# Designing a Minibinder for an Adhesin-Like Domain, One Trial at a Time

The target is a surface-adhesin protein E-like domain-containing protein from Photorhabdus.

Target sequence: MKRLFIVAGISLLAGCANHATQAVKPPNVVKLLDNDRATTYFSFEGISAYNNNPHLRQFYTINNYKEPGVISKEKNLSIYSSRTINVVNCDRMETAAFELTFFSEPFAKGLVIARRDEVGQWRTFSEKSIMEMIRGLVCRIDPARLKPALSKDTQTPLLE

The starting binder, a 92-residue minibinder: DDDDDDFDFDDYDFPDFQFQSLENVEFDSKNLLKLLKKLVKRAIKYLKKNSDDDEDKEELAEELKKQFKEFFKKFSDDDDFDEDNFLDEDDD

Modelled complex:
């Protein structure tokens, strides 16, 4: 009988390293929701005034999908996450999404697969909702303390 | 199968946008308050890290606690809210 724990030790090392590389959570996100489709995060890195309007705040949300969206099996290309540019109205409980970007890795990393411009359909939301909590947060942060996100997504999408 | 000549974005079911879950979820007040504490604690930490002036970090934290105090009361069931406790909560 050979050393079975040697095989298990090798598997543990490889598994831990591979898992950590594949799904490292960035330091500036907070989990908002976790359901059977995705884990949704709020990101602090994207908070800014929208169009230099002090009554509007922009912020990013990230969805990590639990089942990747397969684009091409042959090219090993799948959607693992998306990032949304959201805007809230600081005077009313209204929000709109302006852009969705789809990525090949979790946490809006890897290749940019596709980008969708959302029509800014303004919607209201419940007084006791996560969105109202986010509105209260981002609207109470002085815009002068907010630096532009370093990473503006300028990659050309693979699917245009 | 997706071995066509081009990537047709409309032929694939991209994941649904989950914005509605953030907008219409009515929470138990304890769970909502727990999430709010986590958001504010992380916001204070983030803004302290991005301050250009080391002398302002503690003052900034106190200013942010004041700014969020009324907002915390909106979601709290307990008038004895202790602002110092939410700095001790574990991250997710």

The structures and binding outcomes here are all computational predictions; none has been measured in the lab.

## Trial 1

Claim: the variant with D3S, F17W, F19Q and S21T binds the target about as well as the starting design. True or false?

Result: False; the variant is predicted to bind better, and it becomes the running best. Three of the positions lie in the binder's first helix. Phe17 packs on target Leu100, while Trp17 packs on target Asn35 and Arg37, where a broad aromatic ring probably suits the arginine. Phe19 gives up target Arg123, and Gln19 hydrogen-bonds to target Asn86. Ser21 makes only slight contact with target Leu33; Thr21 packs on it properly. Residue 3, in the leading loop, has no steady contact either way. The binder also shifts on the target, so the gain belongs to the set, not to any one substitution.

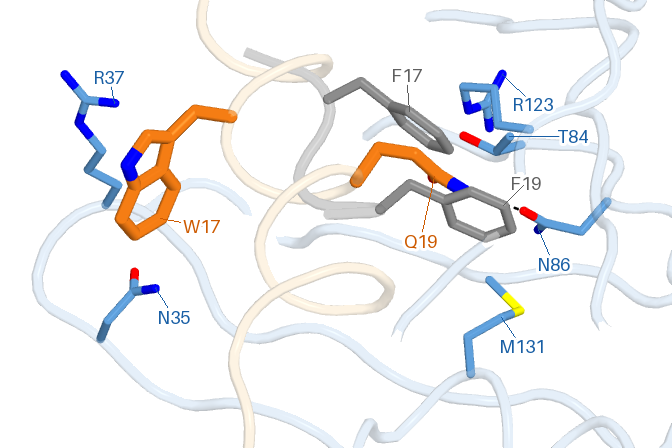
Close-up of F17W and F19Q, with the old side chains gray, the new ones orange and target residues including Asn35, Arg37, Asn86 and Arg123 blue. The close-ups each come from a single predicted structure, whose polar contacts are dashed; some don't hold up in repeat predictions, and the text doesn't count them.

## Trial 2

The next trial combines D10Q, F14M and F71Y. Tell me what they do to affinity for the target.

Result: They leave it about unchanged, by prediction, so the running best stays. In the third helix, Tyr71 keeps Phe71's packing on target Met133, Gly136 and Arg140 and adds hydrogen bonds to target Glu132. In the first helix, Phe14 packs on target Tyr65, whereas Met14 only grazes Asn63, Thr84 and Leu100. Loop residue Asp10 loses a faint contact with target Arg116 on becoming Gln. The polar gain at 71 may be offsetting the weaker packing at 14.

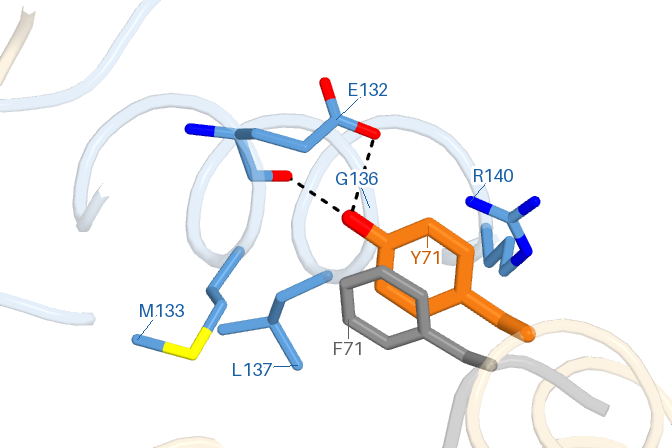
Close-up of F71Y beside target residues Glu132, Met133, Gly136 and Arg140.

## Trial 3

In what direction, if any, would D5N, Q18S, E55Q and F71R together move binding to the target?

Result: No clear direction; predicted binding stays about level, and the running best is kept. Arg71 trades Phe71's packing for a salt bridge with target Glu132, but it also sits near target Arg140, a like charge. Gln18, in the first helix, hydrogen-bonds to target Asn35 and Thr40; Ser18 does so to Asn63 instead. In the third helix, E55Q removes a salt bridge with target Arg145. Residue 5 has no steady contact before or after. Attraction and repulsion at position 71 may roughly cancel.

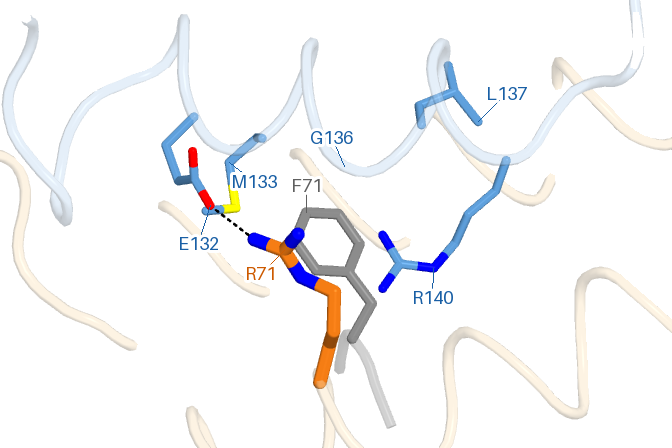
Close-up of F71R beside target residues Glu132, Met133, Gly136 and Arg140.

## Trial 4

Might the variant carrying F7P, F14M, T21E and Y46F be expected to bind the target more poorly?

Result: No; binding should be similar, and the running best stands. Loop residue Phe7 packs on target Ile71, a contact Pro7 loses. Met14 leaves target Tyr65 for Ala97. Glu21 still lies against target Leu33. In the second helix, Phe46 keeps Tyr46's packing on target Asn28 and Phe44 but, lacking the hydroxyl, loses the hydrogen bond to Phe44's backbone. Retained packing may explain why so little changes.

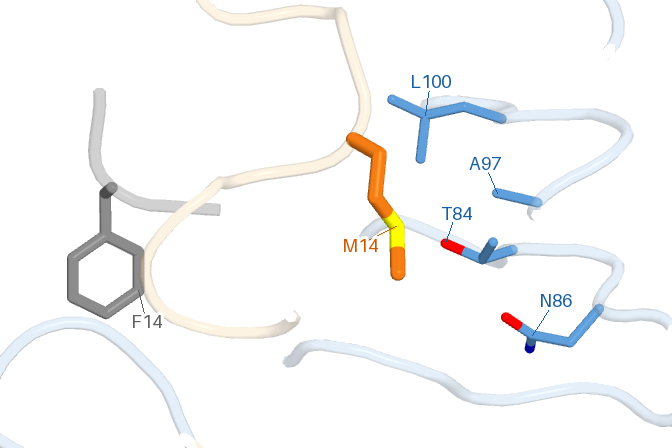
Close-up of F14M near target residues Thr84, Ala97 and Leu100.

## Trial 5

Is the variant with D10P, L32M and L36D predicted to be the better binder here?

Result: No, it is predicted to be far worse, and the running best is unchanged. Leu32 and Leu36 are both in the second helix and both pack on target Met133. Met32 keeps that contact and reaches Ser129 and Ile130, though it leaves Lys128. Asp36 also remains against Met133, but a charged side chain is a poor partner for a greasy one, which is a likely part of the loss. Pro10 has only a faint contact with target Ile79, and elsewhere Phe27's backbone hydrogen bond with target Lys128 disappears.

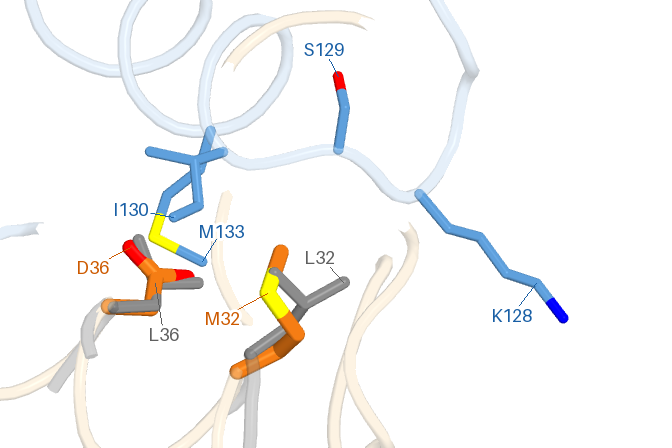
Close-up of L32M and L36D near target residues Lys128, Ser129, Ile130 and Met133.

## Trial 6

Claim: the variant with L22R, L39I, A43G and K74L and the running best bind the target about equally. True or false?

Result: False; the variant is predicted to bind worse and is not carried forward. Leu22, in the first helix, packs on target Leu32, Leu33 and Ile130. Arg22 moves to Thr95, Arg123 and Phe125, close to a like charge on Arg123. In the second helix, Ile39 gives up target Phe42 and Met133 while gaining Phe44, and Gly43 hardly meets Phe44. Leu74, in the third helix, loses Lys74's salt bridge with target Glu132. The whole pose shifts, so the blame cannot be divided, though the charge clash at 22 probably does not help.

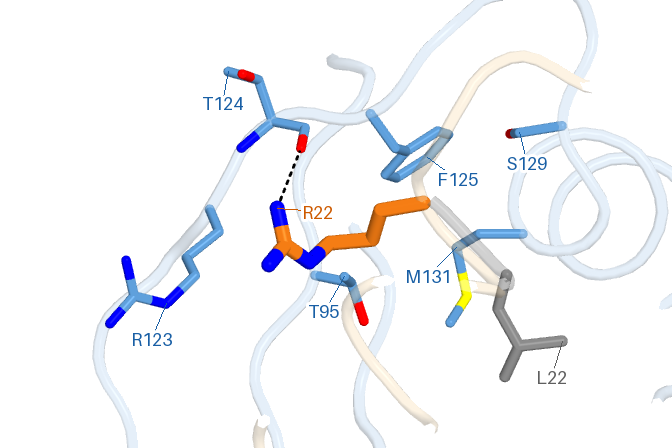
Close-up of L22R near target residues Thr95, Arg123, Thr124 and Phe125.

## Trial 7

Now F7I, L22V, L60I and F68A are made together. Tell me what they do to affinity for the target.

Result: They are predicted to lower it, so the running best stays. Val22 keeps its backbone hydrogen bonds with target Ile130 and Met131 but, being smaller, no longer packs on Leu32 and Leu33. In the third helix, Phe68 packs on target Leu137 and Arg140, and Ala68 has no steady contact. Ile7 and Ile60 hold the same partners as before, Ile71 and Arg145. Lost hydrophobic bulk at 22, 68 or both is the likely cause.

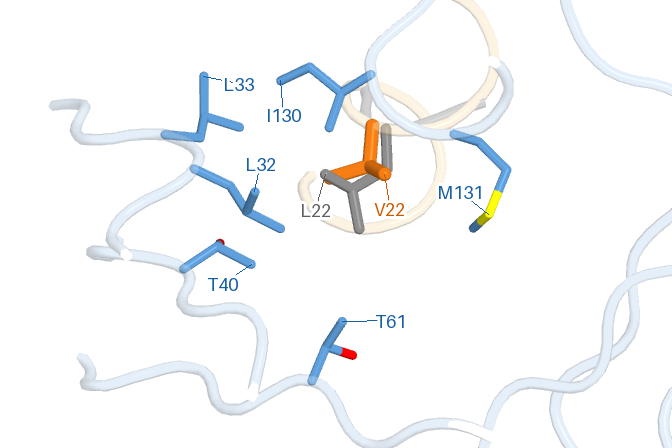
Close-up of L22V near target residues Leu32, Leu33, Ile130 and Met131.

## Trial 8

In what direction, if any, would F9I, Q18H, L35Q and R42S move binding to the target?

Result: Downward, and by a large margin in the predictions; the running best is retained. Loop residue Phe9 packs on target Ile79, Phe102, Ala114 and Leu159, but Ile9 keeps only Ala114. In the second helix, Gln35 loses Leu35's packing on target Leu32 and Ile130, though it hydrogen-bonds to Lys31's backbone. Ser42 loses Arg42's hydrogen bonds to the backbone of Pro27 and Val29. His18 packs on Asn63 in place of Gln18's hydrogen bonds. With several contacts weakened at once, no single culprit emerges.

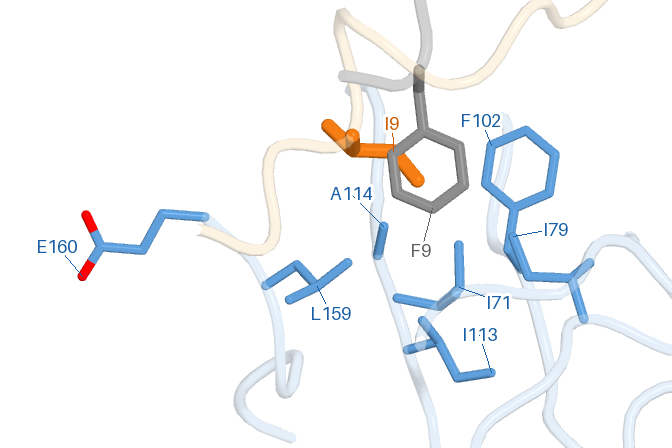
Close-up of F9I near target residues Ile79, Phe102, Ala114 and Leu159.

## Trial 9

Might the variant with F9D, F14M, E26P and Y46F be expected to bind the target more poorly?

Result: Yes, poorer binding is expected, and the running best remains. Asp9 loses all of Phe9's steady contacts, which fits a charged side chain placed in a greasy patch. Pro26, in the loop after the first helix, drops Glu26's packing on target Ser126 and Lys128. Met14 exchanges target Tyr65 for Ile79 and Phe102. Phe46 loses a hydrogen bond to Phe44's backbone but packs on more of the target, including Glu45 and Leu146.

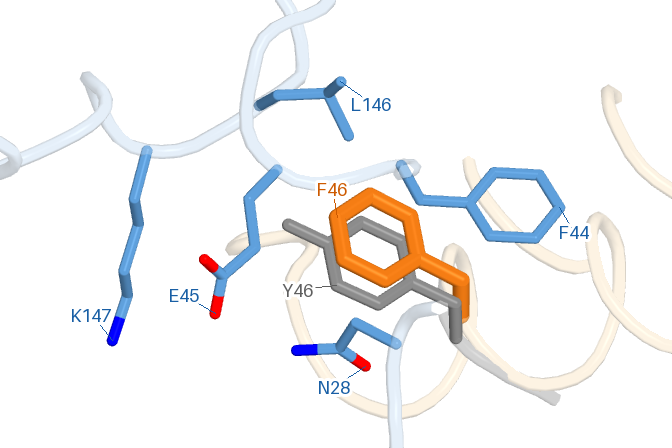
Close-up of Y46F near target residues Asn28, Phe44, Glu45 and Leu146.

## Trial 10

Is the variant with L22E, E26D, A43E and F71S predicted to be the better binder here?

Result: No, it is predicted to be far worse, and the running best holds. The model gives no reliable placement for this variant, so new contacts cannot be compared. What is at stake is clear: Leu22 packs on target Leu32, Leu33 and Ile130, Ala43 on Phe44, and Phe71 on Met133, Gly136 and Arg140. Putting negative charge at 22 and 43, against hydrophobic target residues, is a plausible reason for the drop.

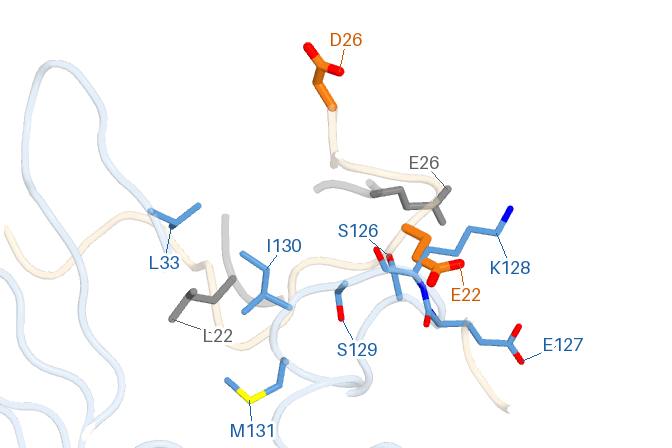
Close-up of L22E and E26D near target residues Leu33, Ser126, Lys128, Ile130 and Met131.

## Trial 11

Claim: the variant with K38F, Y46F, L47V and K74Q binds the target about as well as the running best. True or false?

Result: True, about equally, as far as the predictions can tell; the running best stays. The first three positions lie in the second helix. Phe38 packs on target Val30 just as Lys38 does. Phe46 keeps Asn28 and Phe44, adds Glu45 and loses its backbone-directed hydrogen bond. Val47 holds Ile141 and gains Leu146. In the third helix, Gln74 replaces a salt bridge to target Glu132 with a hydrogen bond. Each side chain keeps its main partner, which probably explains the small effect.

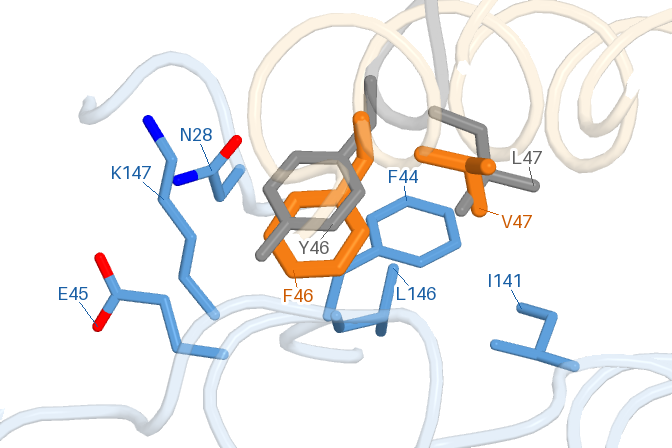
Close-up of Y46F and L47V near target residues Phe44, Glu45, Ile141 and Leu146.

## Trial 12

This trial brings F9Y, Y12A and F81V, all in loops. Tell me what they do to affinity for the target.

Result: They leave it about unchanged in the predictions, and the running best is kept. Tyr9 retains target Ala114 and Leu159, along with the backbone hydrogen bond to Arg116, but drops Ile79 and Phe102. Ala12 loses Tyr12's packing on Phe102. Residue 81 has no steady contact in either form. An aromatic ring at 9 may preserve enough of the packing there.

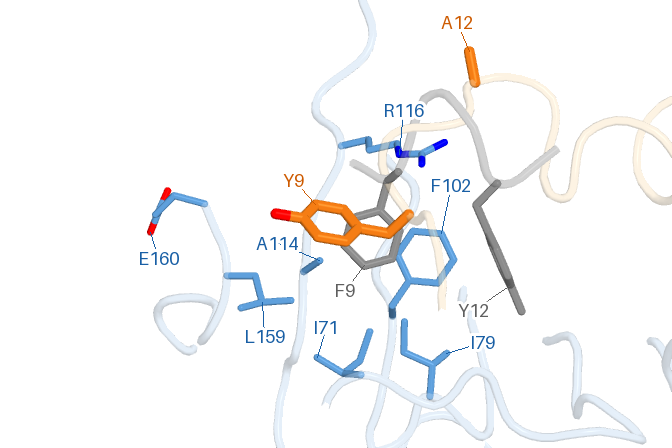
Close-up of F9Y and Y12A near target residues Phe102, Ala114, Arg116 and Leu159.

## Trial 13

In what direction, if any, would Q19G, V25Y, L32D and A43S move binding to the target?

Result: Downward, with a large predicted loss, so the running best stands. Tyr25, in the loop after the first helix, gains packing on target Leu33 and Ile130 plus a backbone hydrogen bond with Ile130. Ser43 keeps Phe44 and adds Leu137. Against that, Asp32 loses Leu32's packing on target Lys128 and Met133, and Gly19 loses the hydrogen bond to Asn86. The pose shifts as well. Charge in place of a greasy side chain at 32 is a likely contributor, not a proven one.

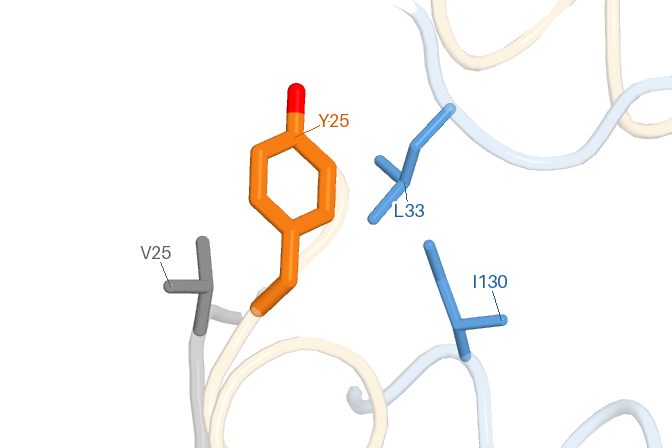
Close-up of V25Y near target residues Leu33 and Ile130.

## Trial 14

Might the variant with E26L, A43I and F71V be expected to bind the target more poorly?

Result: No; it should bind better, according to the predictions, and it becomes the running best. Ile43 keeps Ala43's contact with target Phe44 and adds Leu137. Val71 gives up Met133 but packs on Leu137 while holding Gly136 and Arg140. Binder residues Leu36 and Val40 now reach Leu137 too. Leu26, by contrast, loses Glu26's contacts with Ser126 and Lys128. Fuller hydrophobic packing around Leu137 is a reasonable explanation, though the three substitutions are never separated.

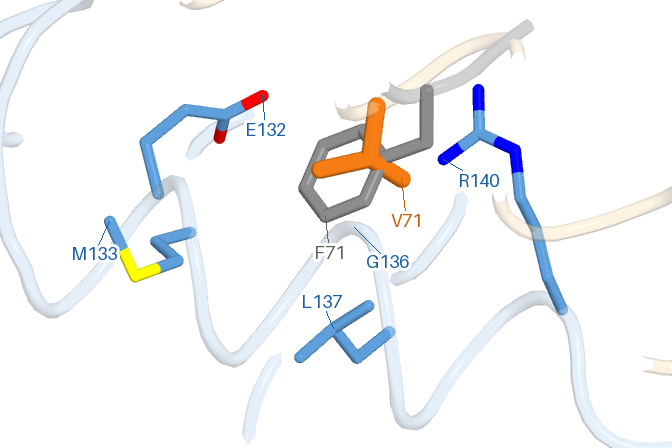
Close-up of F71V near target residues Met133, Gly136, Leu137 and Arg140.

## Trial 15

Is the variant with F9M, F14R, L22M and V71R predicted to be the better binder here?

Result: No, it is predicted to be far worse, and the running best is unchanged. Met9 keeps target Ile79 and Phe102 but loses Ala114 and Leu159. Arg14 drops Phe14's packing on Tyr65. Met22 holds its backbone hydrogen bonds and most of its packing, losing only Leu32. Arg71 gains a salt bridge with Glu132 but leaves Leu137 and Arg140. The combined loss of hydrophobic contact probably matters, yet the contacts alone hardly account for so large a fall.

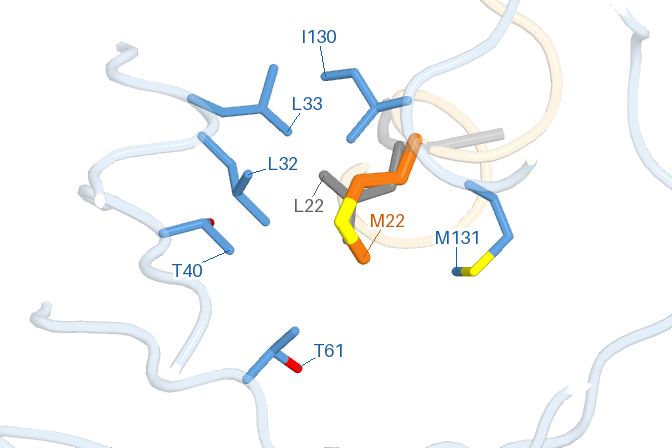
Close-up of L22M near target residues Leu32, Leu33, Ile130 and Met131.

## Trial 16

Claim: the variant with Y12S, L39Y, Y46T and L60D and the running best bind the target about equally. True or false?

Result: False; the variant is predicted to bind far worse, and the running best stays. No dependable pose comes out, so only the old contacts can be read. Tyr12 packs on target Tyr65, Pro68 and Gly69 and hydrogen-bonds to the backbone there. Leu39 sits among Val30, Leu32, Phe42, Met133 and Leu137. Tyr46 packs on Asn28, Phe44 and Glu45, and Leu60 on Arg145. Shrinking two aromatics and adding polar groups probably costs packing, but the shares are unknown.

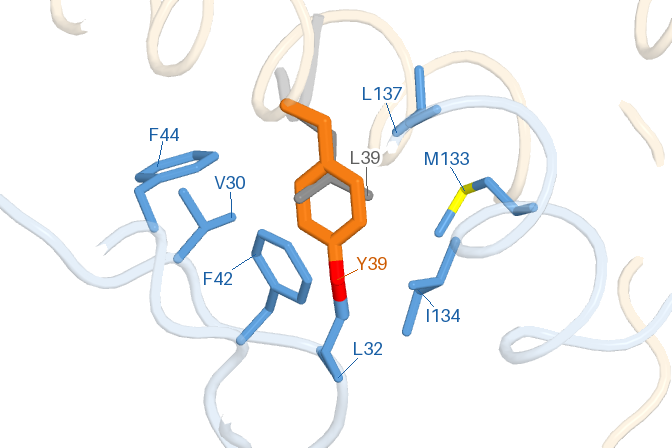
Close-up of L39Y near target residues Val30, Leu32, Phe42, Met133 and Leu137.

## The final design

The overall best is the variant from Trial 14, predicted to bind better than the starting design. It carries D3S, F17W, F19Q, S21T, E26L, A43I and F71V.

Final sequence: DDSDDDFDFDDYDFPDWQQQTLENVLFDSKNLLKLLKKLVKRIIKYLKKNSDDDEDKEELAEELKKQFKEVFKKFSDDDDFDEDNFLDEDDD

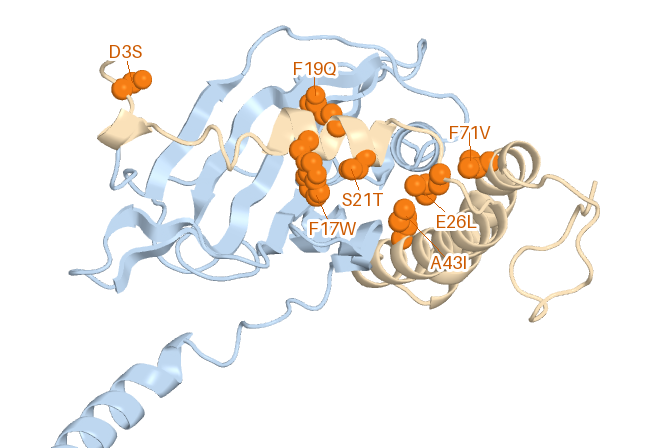
The whole final complex, with the target pale blue, the binder pale orange and the side chains that differ from the start shown as orange spheres.

## What this target wants from a binder

The predictions favor a greasy core. Binder positions 22, 32, 35, 36 and 39 face target residues such as Leu32, Leu33, Ile130, Met133 and Leu137, and leucine is the best choice seen at each. Every trial that replaces one of them scores worse in prediction, though always alongside other substitutions. Charge at 22, 32 or 36 looks especially risky.

Position 43 seems to favor a branched hydrophobic residue such as isoleucine, which can reach Phe44 and Leu137. Position 71 is more forgiving: tyrosine and arginine each appear in a variant predicted to hold level, and valine in one predicted to improve, yet arginine also appears in a large predicted loss. At position 9, an aromatic is the safer choice; isoleucine, aspartate and methionine all appear in poorer variants.

Around this core, polar partners help define the fit: Glu23 with target Arg123, Arg42 with the backbone of Pro27 and Val29, Glu63 with Arg145, and Lys74 with Glu132. Glutamine at 74 appears tolerable, as does phenylalanine at 46. The main things to avoid are charge against the hydrophobic core and trimming several large contact residues at once.